Scientist: The target is Protein yippee-like from Caryophyllales, possibly one domain of it: MANESRVYSCNNCLNPVAFSKHLLSKAFVAKSGRAAMFGETMNVTVGEKTVKKLMTGDFTVGEIYCAKCGQVLGWKYFQAHQPNQVYKEGKFILELAKLVKSA

The starting nanobody, numbered sequentially along its chain, is: QVQLVESGGGLVQAGDSLRLSCAASGRALSRYDVGWFRQALGKEREFVAVILKVGGSTYYTDSVKGRFTISRDNAKNTVYLQMNSLKPEDTAVYYCARNGQKYPYDLPEPGAYDYWGQGTQVTVSS

Modelled complex:
């Protein structure tokens, strides 16, 4: 299971954005490389909802921004349009290349 | 026609090793995330391993961790799957596949991969 105390922070400004205890899966890939799904985040804003055709189907998503510096950190799933993808709804995908773990 | 060609399959005994190769005709595999899937008789195609173009990160399904290693040789435009300590349950047709550079995607989802090889049979006798 995840360690109790680790924090993922924006690599640009060190704003903490997620706890490792909320990490759900590392089996995601973004254009920047590996990405991870979290059940909760903090200190982020989520942008305009858009419908995107992704490899696993259509989703309503919004980009995740660091609340401090504005760096795009990933995306939030708002709605999955296929029943087998509904488990992603409400979850946050953060791009690992844009994060650092607590120092 | 087929852009990915698997080779190296065969009949082996439990405990043996095999190395599968996935060679691309034409286009550089270094531009793609490349994975291996397998399909046992009567079962759905399942994810085995992937090597990402960014950073060369690898992921494996739990049943093969520690036994299988995916690697890439860009000079030969080839991706390998080294399979050690083979078990009868590893018996399947093994497919090489590449992602179509459509992000984001789920690593284990076959629908995330747009080109597939024709497969190579691996049979592990007990």

Colleague: All structures and binding outcomes here are predictions from modeled interfaces, not measurements.

Scientist: What does L107M do in the binder's CDR3?

Colleague: It is predicted to strengthen binding greatly, and becomes the reference. Like leucine, methionine makes a backbone hydrogen bond with target A27 and rests against A27 and V29. It also reaches target R34, while binder Y59 loses that contact. The longer, more flexible side chain probably fits this surface better.

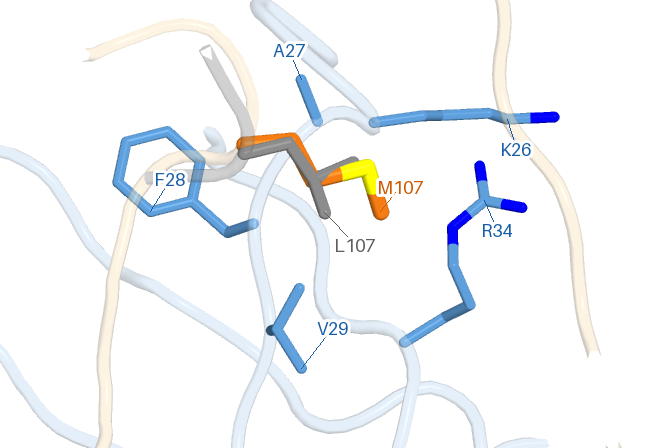
L107M beside target A27, V29 and R34, with the old side chain gray, the new one orange and target residues blue. These views use one predicted model apiece and draw its polar contacts as dashes; only those that persist from model to model count as bonds in the text.

Scientist: What about D33N in CDR1, with K102D, Y103G and M107V in CDR3?

Colleague: The calculation strongly disfavors that mutant. In the reference, binder D33 grazes target V29, K102 meets target M55, and Y103 covers target V29, A30 and K31. The replacements remove charge, reverse charge, delete a ring and shorten M107. No reliable pose emerges, so no single replacement can be blamed.

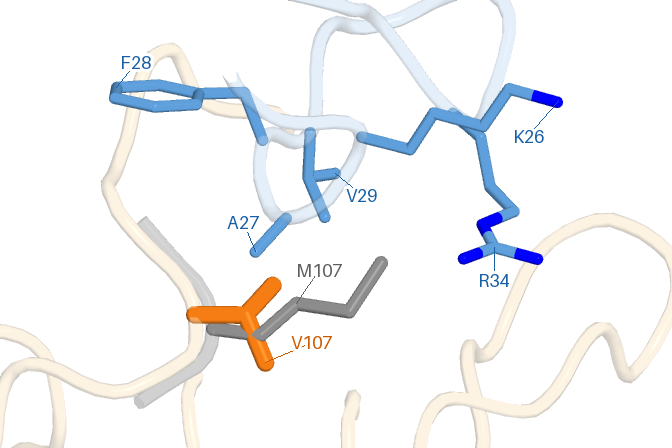
M107V near target A27, V29 and R34.

Scientist: And S57D alone, in CDR2?

Colleague: It is predicted to be very damaging. The serine only brushes target R34, and although aspartate might be expected to suit an arginine, the mutant cannot be placed with confidence. That faint contact does not explain the loss.

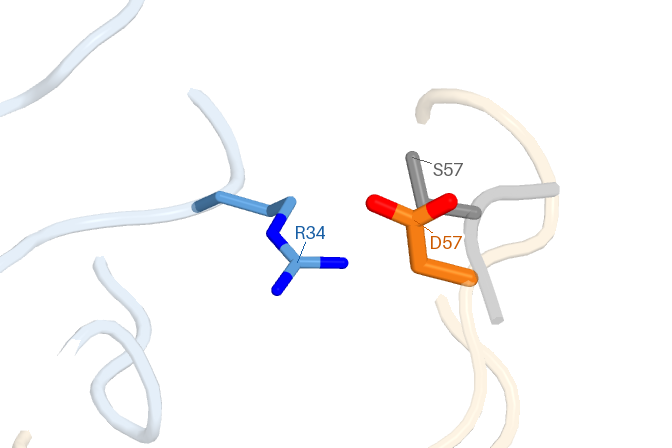
S57D with target R34.

Scientist: How do D33L, D106I, G111L and D114I fare together?

Colleague: They are predicted to weaken binding sharply, leaving the pose uncertain. In CDR3, D106 lies against target F28 and hydrogen-bonds to Y87, which an isoleucine side chain cannot do. Binder D114 contacts target M55, and G111 skims M55 and T56. Trading acids and a flexible glycine for hydrophobic bulk may cost both polar bonding and loop shape.

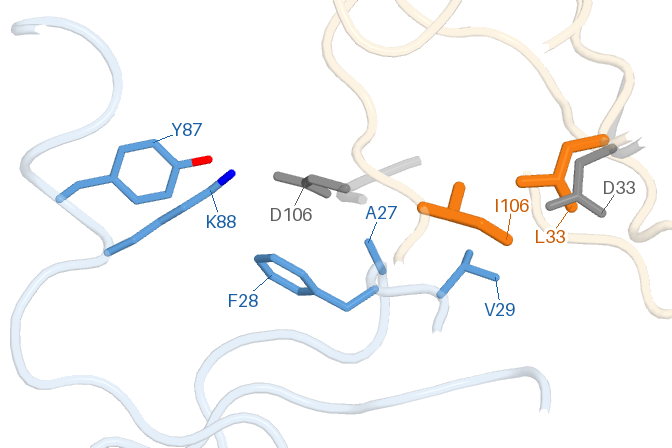
D106I and D33L overlaid on the reference pose, with target F28, V29, Y87 and K88.

Scientist: What happens with Y103G by itself?

Colleague: It is heavily disfavored by the calculation, with no dependable pose. Glycine removes the ring lying across target V29, A30 and K31 and loosens the backbone. In this version of CDR3, apparently nothing compensates.

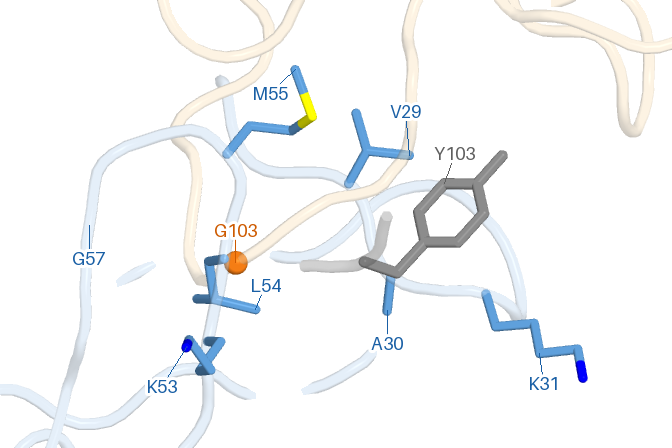
Y103G overlaid on the reference pose, with target V29, A30 and K31.

Scientist: And Q101E, also in CDR3?

Colleague: Predicted binding falls steeply, and the placement becomes unreliable. The glutamine has no consistent contact with the target, so the contacts cannot say why adding a negative charge matters.

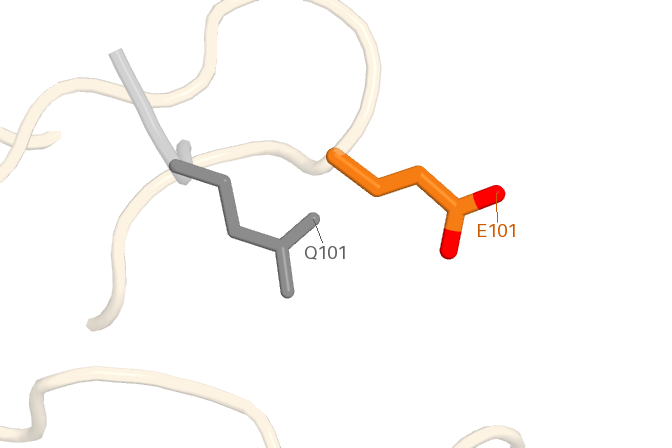
Q101E overlaid on the reference pose, with no target residue near enough to draw.

Scientist: Suppose R31D in CDR1 comes with K102G, Y103G and M107V.

Colleague: That mutant is predicted to be severely damaging, and its position is unresolved. Binder R31 has no lasting target contact, but the other replacements strip or shorten side chains that meet target M55, V29 to K31, and R34. Y103G is already costly alone, so the others' shares are unclear.

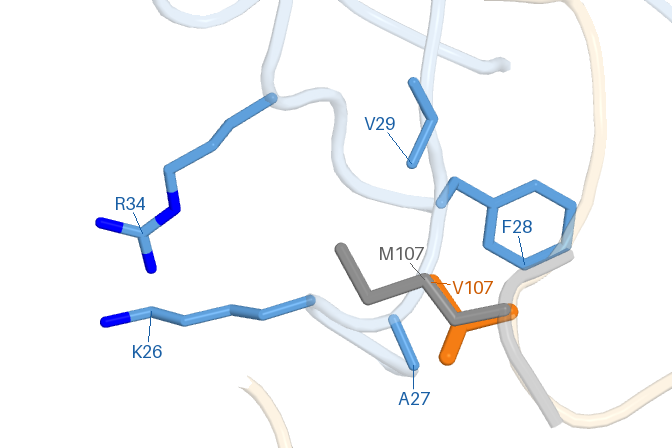
M107V alongside target A27, F28, V29 and R34.

Scientist: What about P104D, G111A, Y113F and D114Y, all in CDR3?

Colleague: The calculation disfavors them by a wide margin and settles on no pose. Binder P104 nestles against target L54 and W75, while the other positions lie near target M55. Aspartate would bring charge to a hydrophobic patch and release proline's backbone constraint, a plausible cause that this mutant does not isolate.

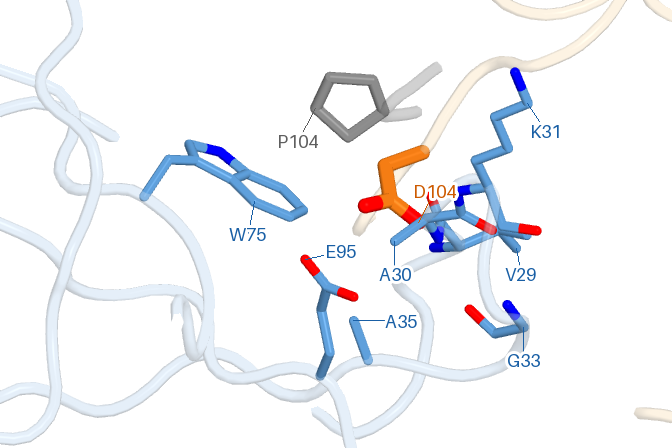
P104D overlaid on the reference pose, with target V29, A30 and W75.

Scientist: How about V54W, Y103F, D106E and A112N?

Colleague: Together they are predicted to weaken binding greatly. Binder V54, in CDR2, sits against target G33, where tryptophan may be too large. Glutamate at 106 keeps the charge but could misplace the hydrogen bond to target Y87. Binder Y103 loses only its hydroxyl, and A112 hardly reaches target M55 and T56. Without a trustworthy pose, the cause stays open.

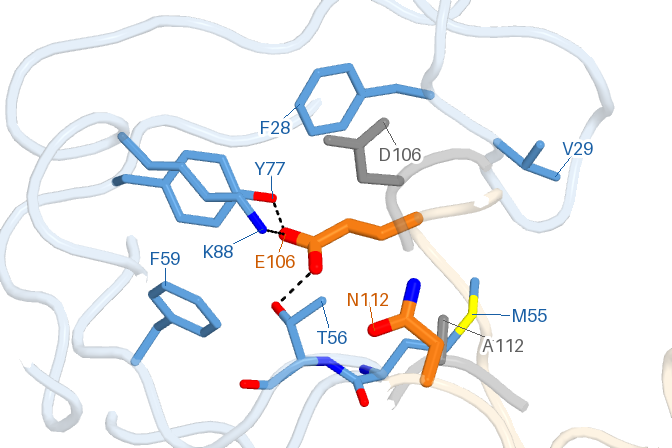
D106E and A112N with target F28, M55, T56 and K88.

Scientist: And D106E with Y59F, P108Q and A112R?

Colleague: Predicted binding is much weaker, with no clear placement. Binder Y59 in CDR2 and P108 in CDR3 both contact target A27, and arginine adds a long charged chain near target M55 and T56. D106E appears in both this mutant and the previous one, which is suggestive but not decisive.

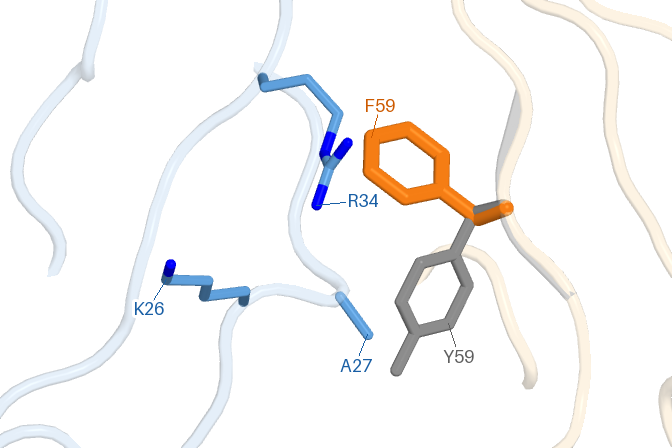
Y59F overlaid on the reference pose, with target K26, A27 and R34.

Scientist: What do S57N, Y59F, Y105K and D114L do?

Colleague: They are strongly disfavored, and the modeled complex is unreliable. Binder Y105 rests on target V29 and shares a backbone hydrogen bond with it. Lysine could keep that bond but may cover the valine less well. The other replacements alter contacts with target R34, A27 and M55, so the cost could be shared.

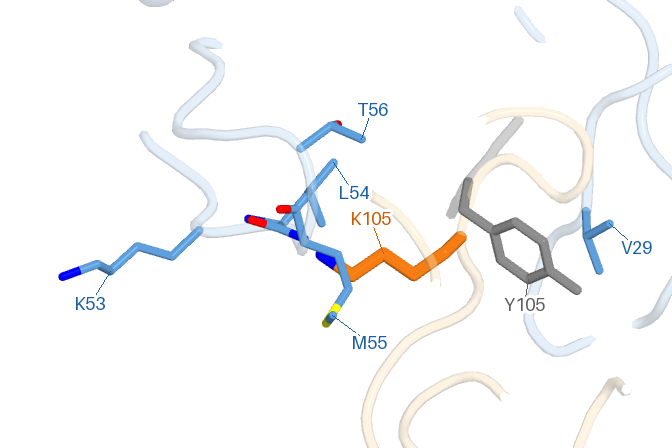
Y105K overlaid on the reference pose, with target V29, L54 and M55.

Scientist: And K102G on its own?

Colleague: It is predicted to be highly damaging, with no firm pose. Glycine gives up the lysine's contact with target M55, along with its positive charge. Either loss, or the added flexibility, could matter in this loop.

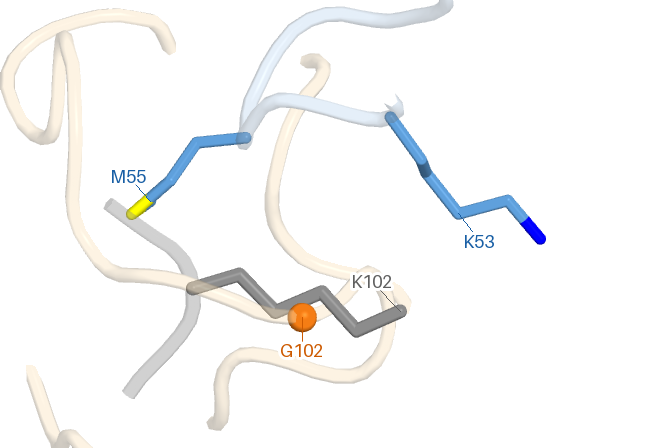
K102G with target K53 and M55.

Scientist: What about D33L, Y103L, D106L and D114H?

Colleague: The calculation strongly disfavors the set and cannot place it reliably. Leucine at 106 cannot make the side-chain hydrogen bond to target Y87, and leucine at 103 replaces the flat ring over target V29 to K31. Acids near target V29 and M55 also disappear, and the effects cannot be separated.

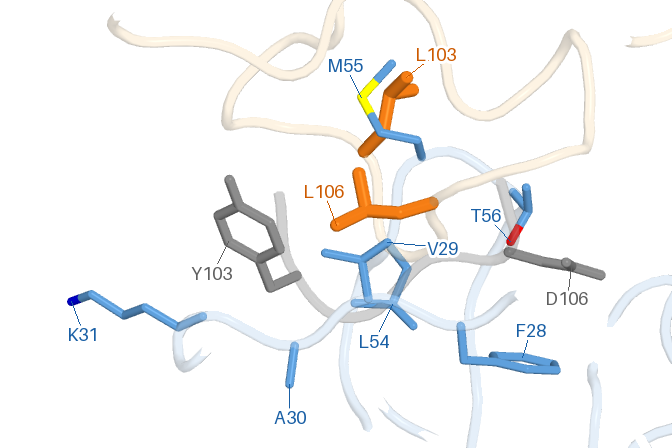
D106L and Y103L overlaid on the reference pose, with target F28, V29, A30 and K31.

Scientist: What if Q101E, K102G, Y103G and G111N are combined?

Colleague: This mutant is predicted to strengthen binding, and becomes the reference with all its replacements. Binder E101 now contacts target M55, as K102 did, and G102 gains a backbone hydrogen bond with target K31. Binder G103 only skims target V29 to K31, while N111 adds a faint touch on target N84.

Q101E, K102G and Y103G are each predicted to be very damaging alone, so context matters. The adjacent glycines may let the backbone approach the target while glutamate takes over the methionine contact. The pair is not sufficient, though, since it is disfavored alongside R31D and M107V.

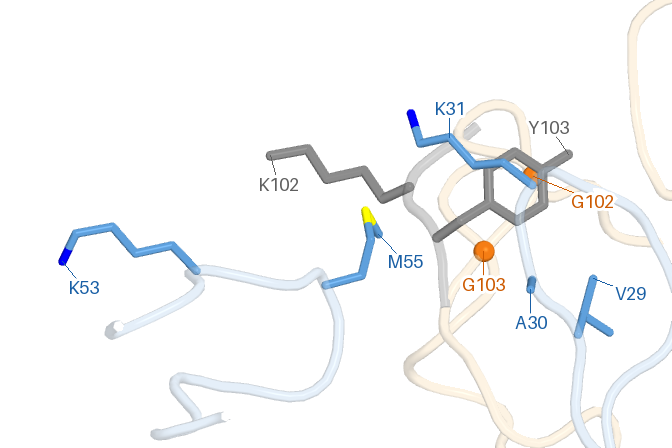
Y103G and K102G with target V29, A30, K31 and M55.

Scientist: From there, what do G102D, G103W, M107L and P108I do?

Colleague: They are predicted to weaken binding drastically, and the pose becomes uncertain. Side chains at 102 and 103 may obstruct the backbone's approach to target K31. Binder M107 also reverts to leucine, which earlier fell short of target R34, and isoleucine replaces the rigid proline against target A27.

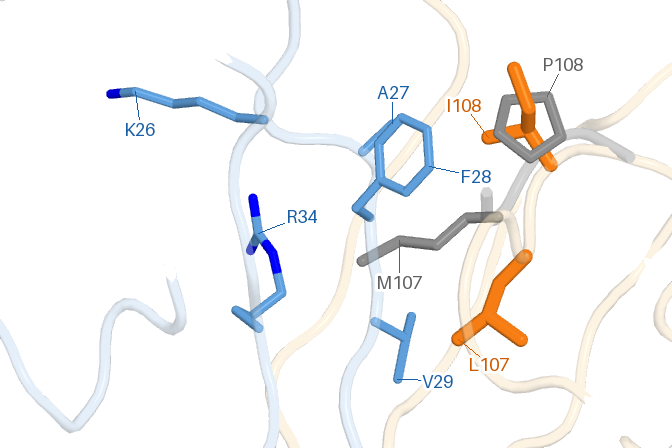
M107L and P108I overlaid on the reference pose, with target A27, V29 and R34.

Scientist: And G102D with Y105S, P108M and Y113L?

Colleague: That is predicted to be very damaging, with no credible placement. Aspartate at 102 may disturb the backbone bond to target K31, and serine at 105 removes the ring against target V29. Binder P108 and Y113, by target A27 and M55 respectively, change too, so neither explanation is isolated.

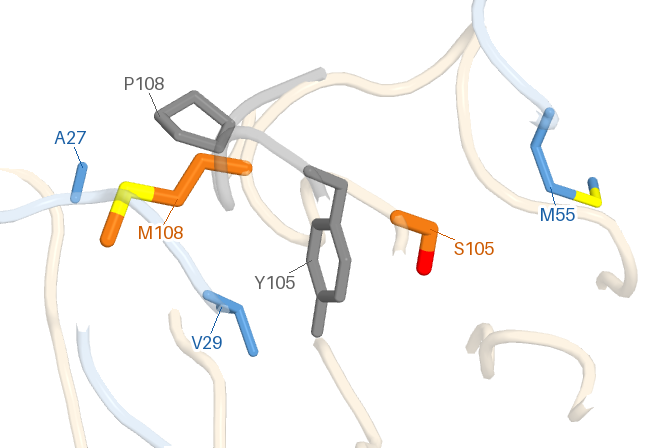
Y105S and P108M overlaid on the reference pose, with target A27, V29 and M55.

Scientist: How about G55R, S57D and Y59N in CDR2, plus N111G?

Colleague: The calculation favors this mutant, and it becomes the reference. Binder position 55, previously without a stable contact, now hydrogen-bonds to the backbone of target S32. Binder D57 lies against target R34, as the serine did, and N59 hydrogen-bonds to that arginine, whereas the tyrosine rested on target A27. Binder L52 gains contact with target G33, and P108 eases away from A27.

Restoring G111 drops the faint touch on target N84, so N111 is dispensable here. The new polar bonds plausibly explain the gain, though no replacement earns sole credit. S57D, disfavored alone earlier, is accommodated in this setting.

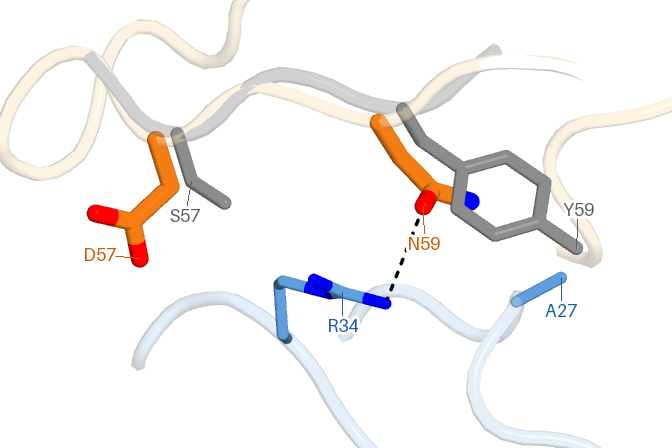
Y59N and S57D with target A27 and R34.

Scientist: What about R31D, N59Y, M107V and P108R?

Colleague: They are predicted to be tolerated, with essentially no change, so the reference stays. Tyrosine at 59 exchanges the hydrogen bond to target R34 for contact with target K26 and A27. Valine at 107 keeps the backbone bond to A27 but loses V29 and R34, while arginine at 108 presses closer to A27. Binder position 31 still has no regular target contact. Gains and losses may offset each other.

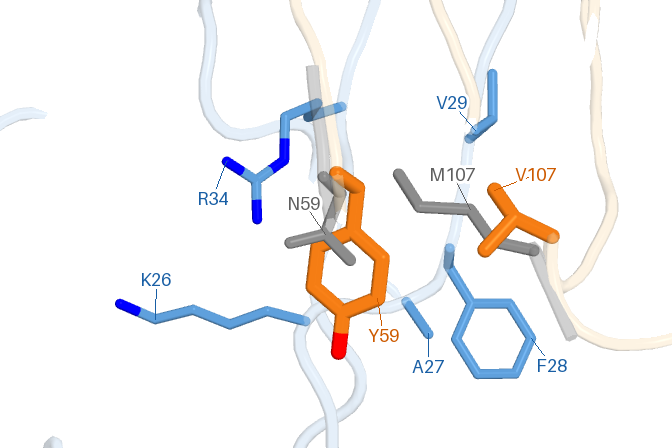
M107V and N59Y with target K26, A27, V29 and R34.

Scientist: Which design comes out best overall?

Colleague: The one carrying G55R, S57D, Y59N, Q101E, K102G, Y103G and L107M, confidently modeled and predicted to bind far more strongly than the start: QVQLVESGGGLVQAGDSLRLSCAASGRALSRYDVGWFRQALGKEREFVAVILKVRGDTNYTDSVKGRFTISRDNAKNTVYLQMNSLKPEDTAVYYCARNGEGGPYDMPEPGAYDYWGQGTQVTVSS

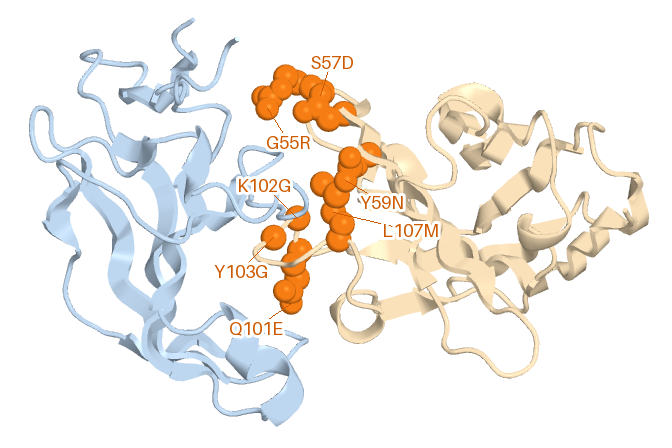
The final complex, with the target pale blue, the binder pale orange and side chains differing from the start as orange spheres.

Scientist: What does this target want from a binder?

Colleague: The predictions favor a CDR3 that follows the target's loop backbone, with hydrogen bonds from binder 107 to A27, 105 to V29 and 102 to K31. Methionine is preferred to leucine at 107, although valine is tolerated in one combination. Glycines at 102 and 103 are favored as a package with E101.

The favored designs keep proline at 104 against target L54 and W75, tyrosine at 105 over V29, aspartate at 106 by F28 and Y87, and aspartate at 114 by M55. Binder E109, never varied, supplies an acid that pairs with target K88 and hydrogen-bonds to Q85 and Y87. In CDR2, the predictions favor hydrophobic L52 and V54 near target G33, with polar R55, D57 and N59 engaging S32 and R34.

They argue against making the interdependent replacements at 101 to 103 singly. More tentatively, since the evidence comes from combined replacements, they disfavor hydrophobic side chains at 106, charge at 104 and loss of the ring at 105.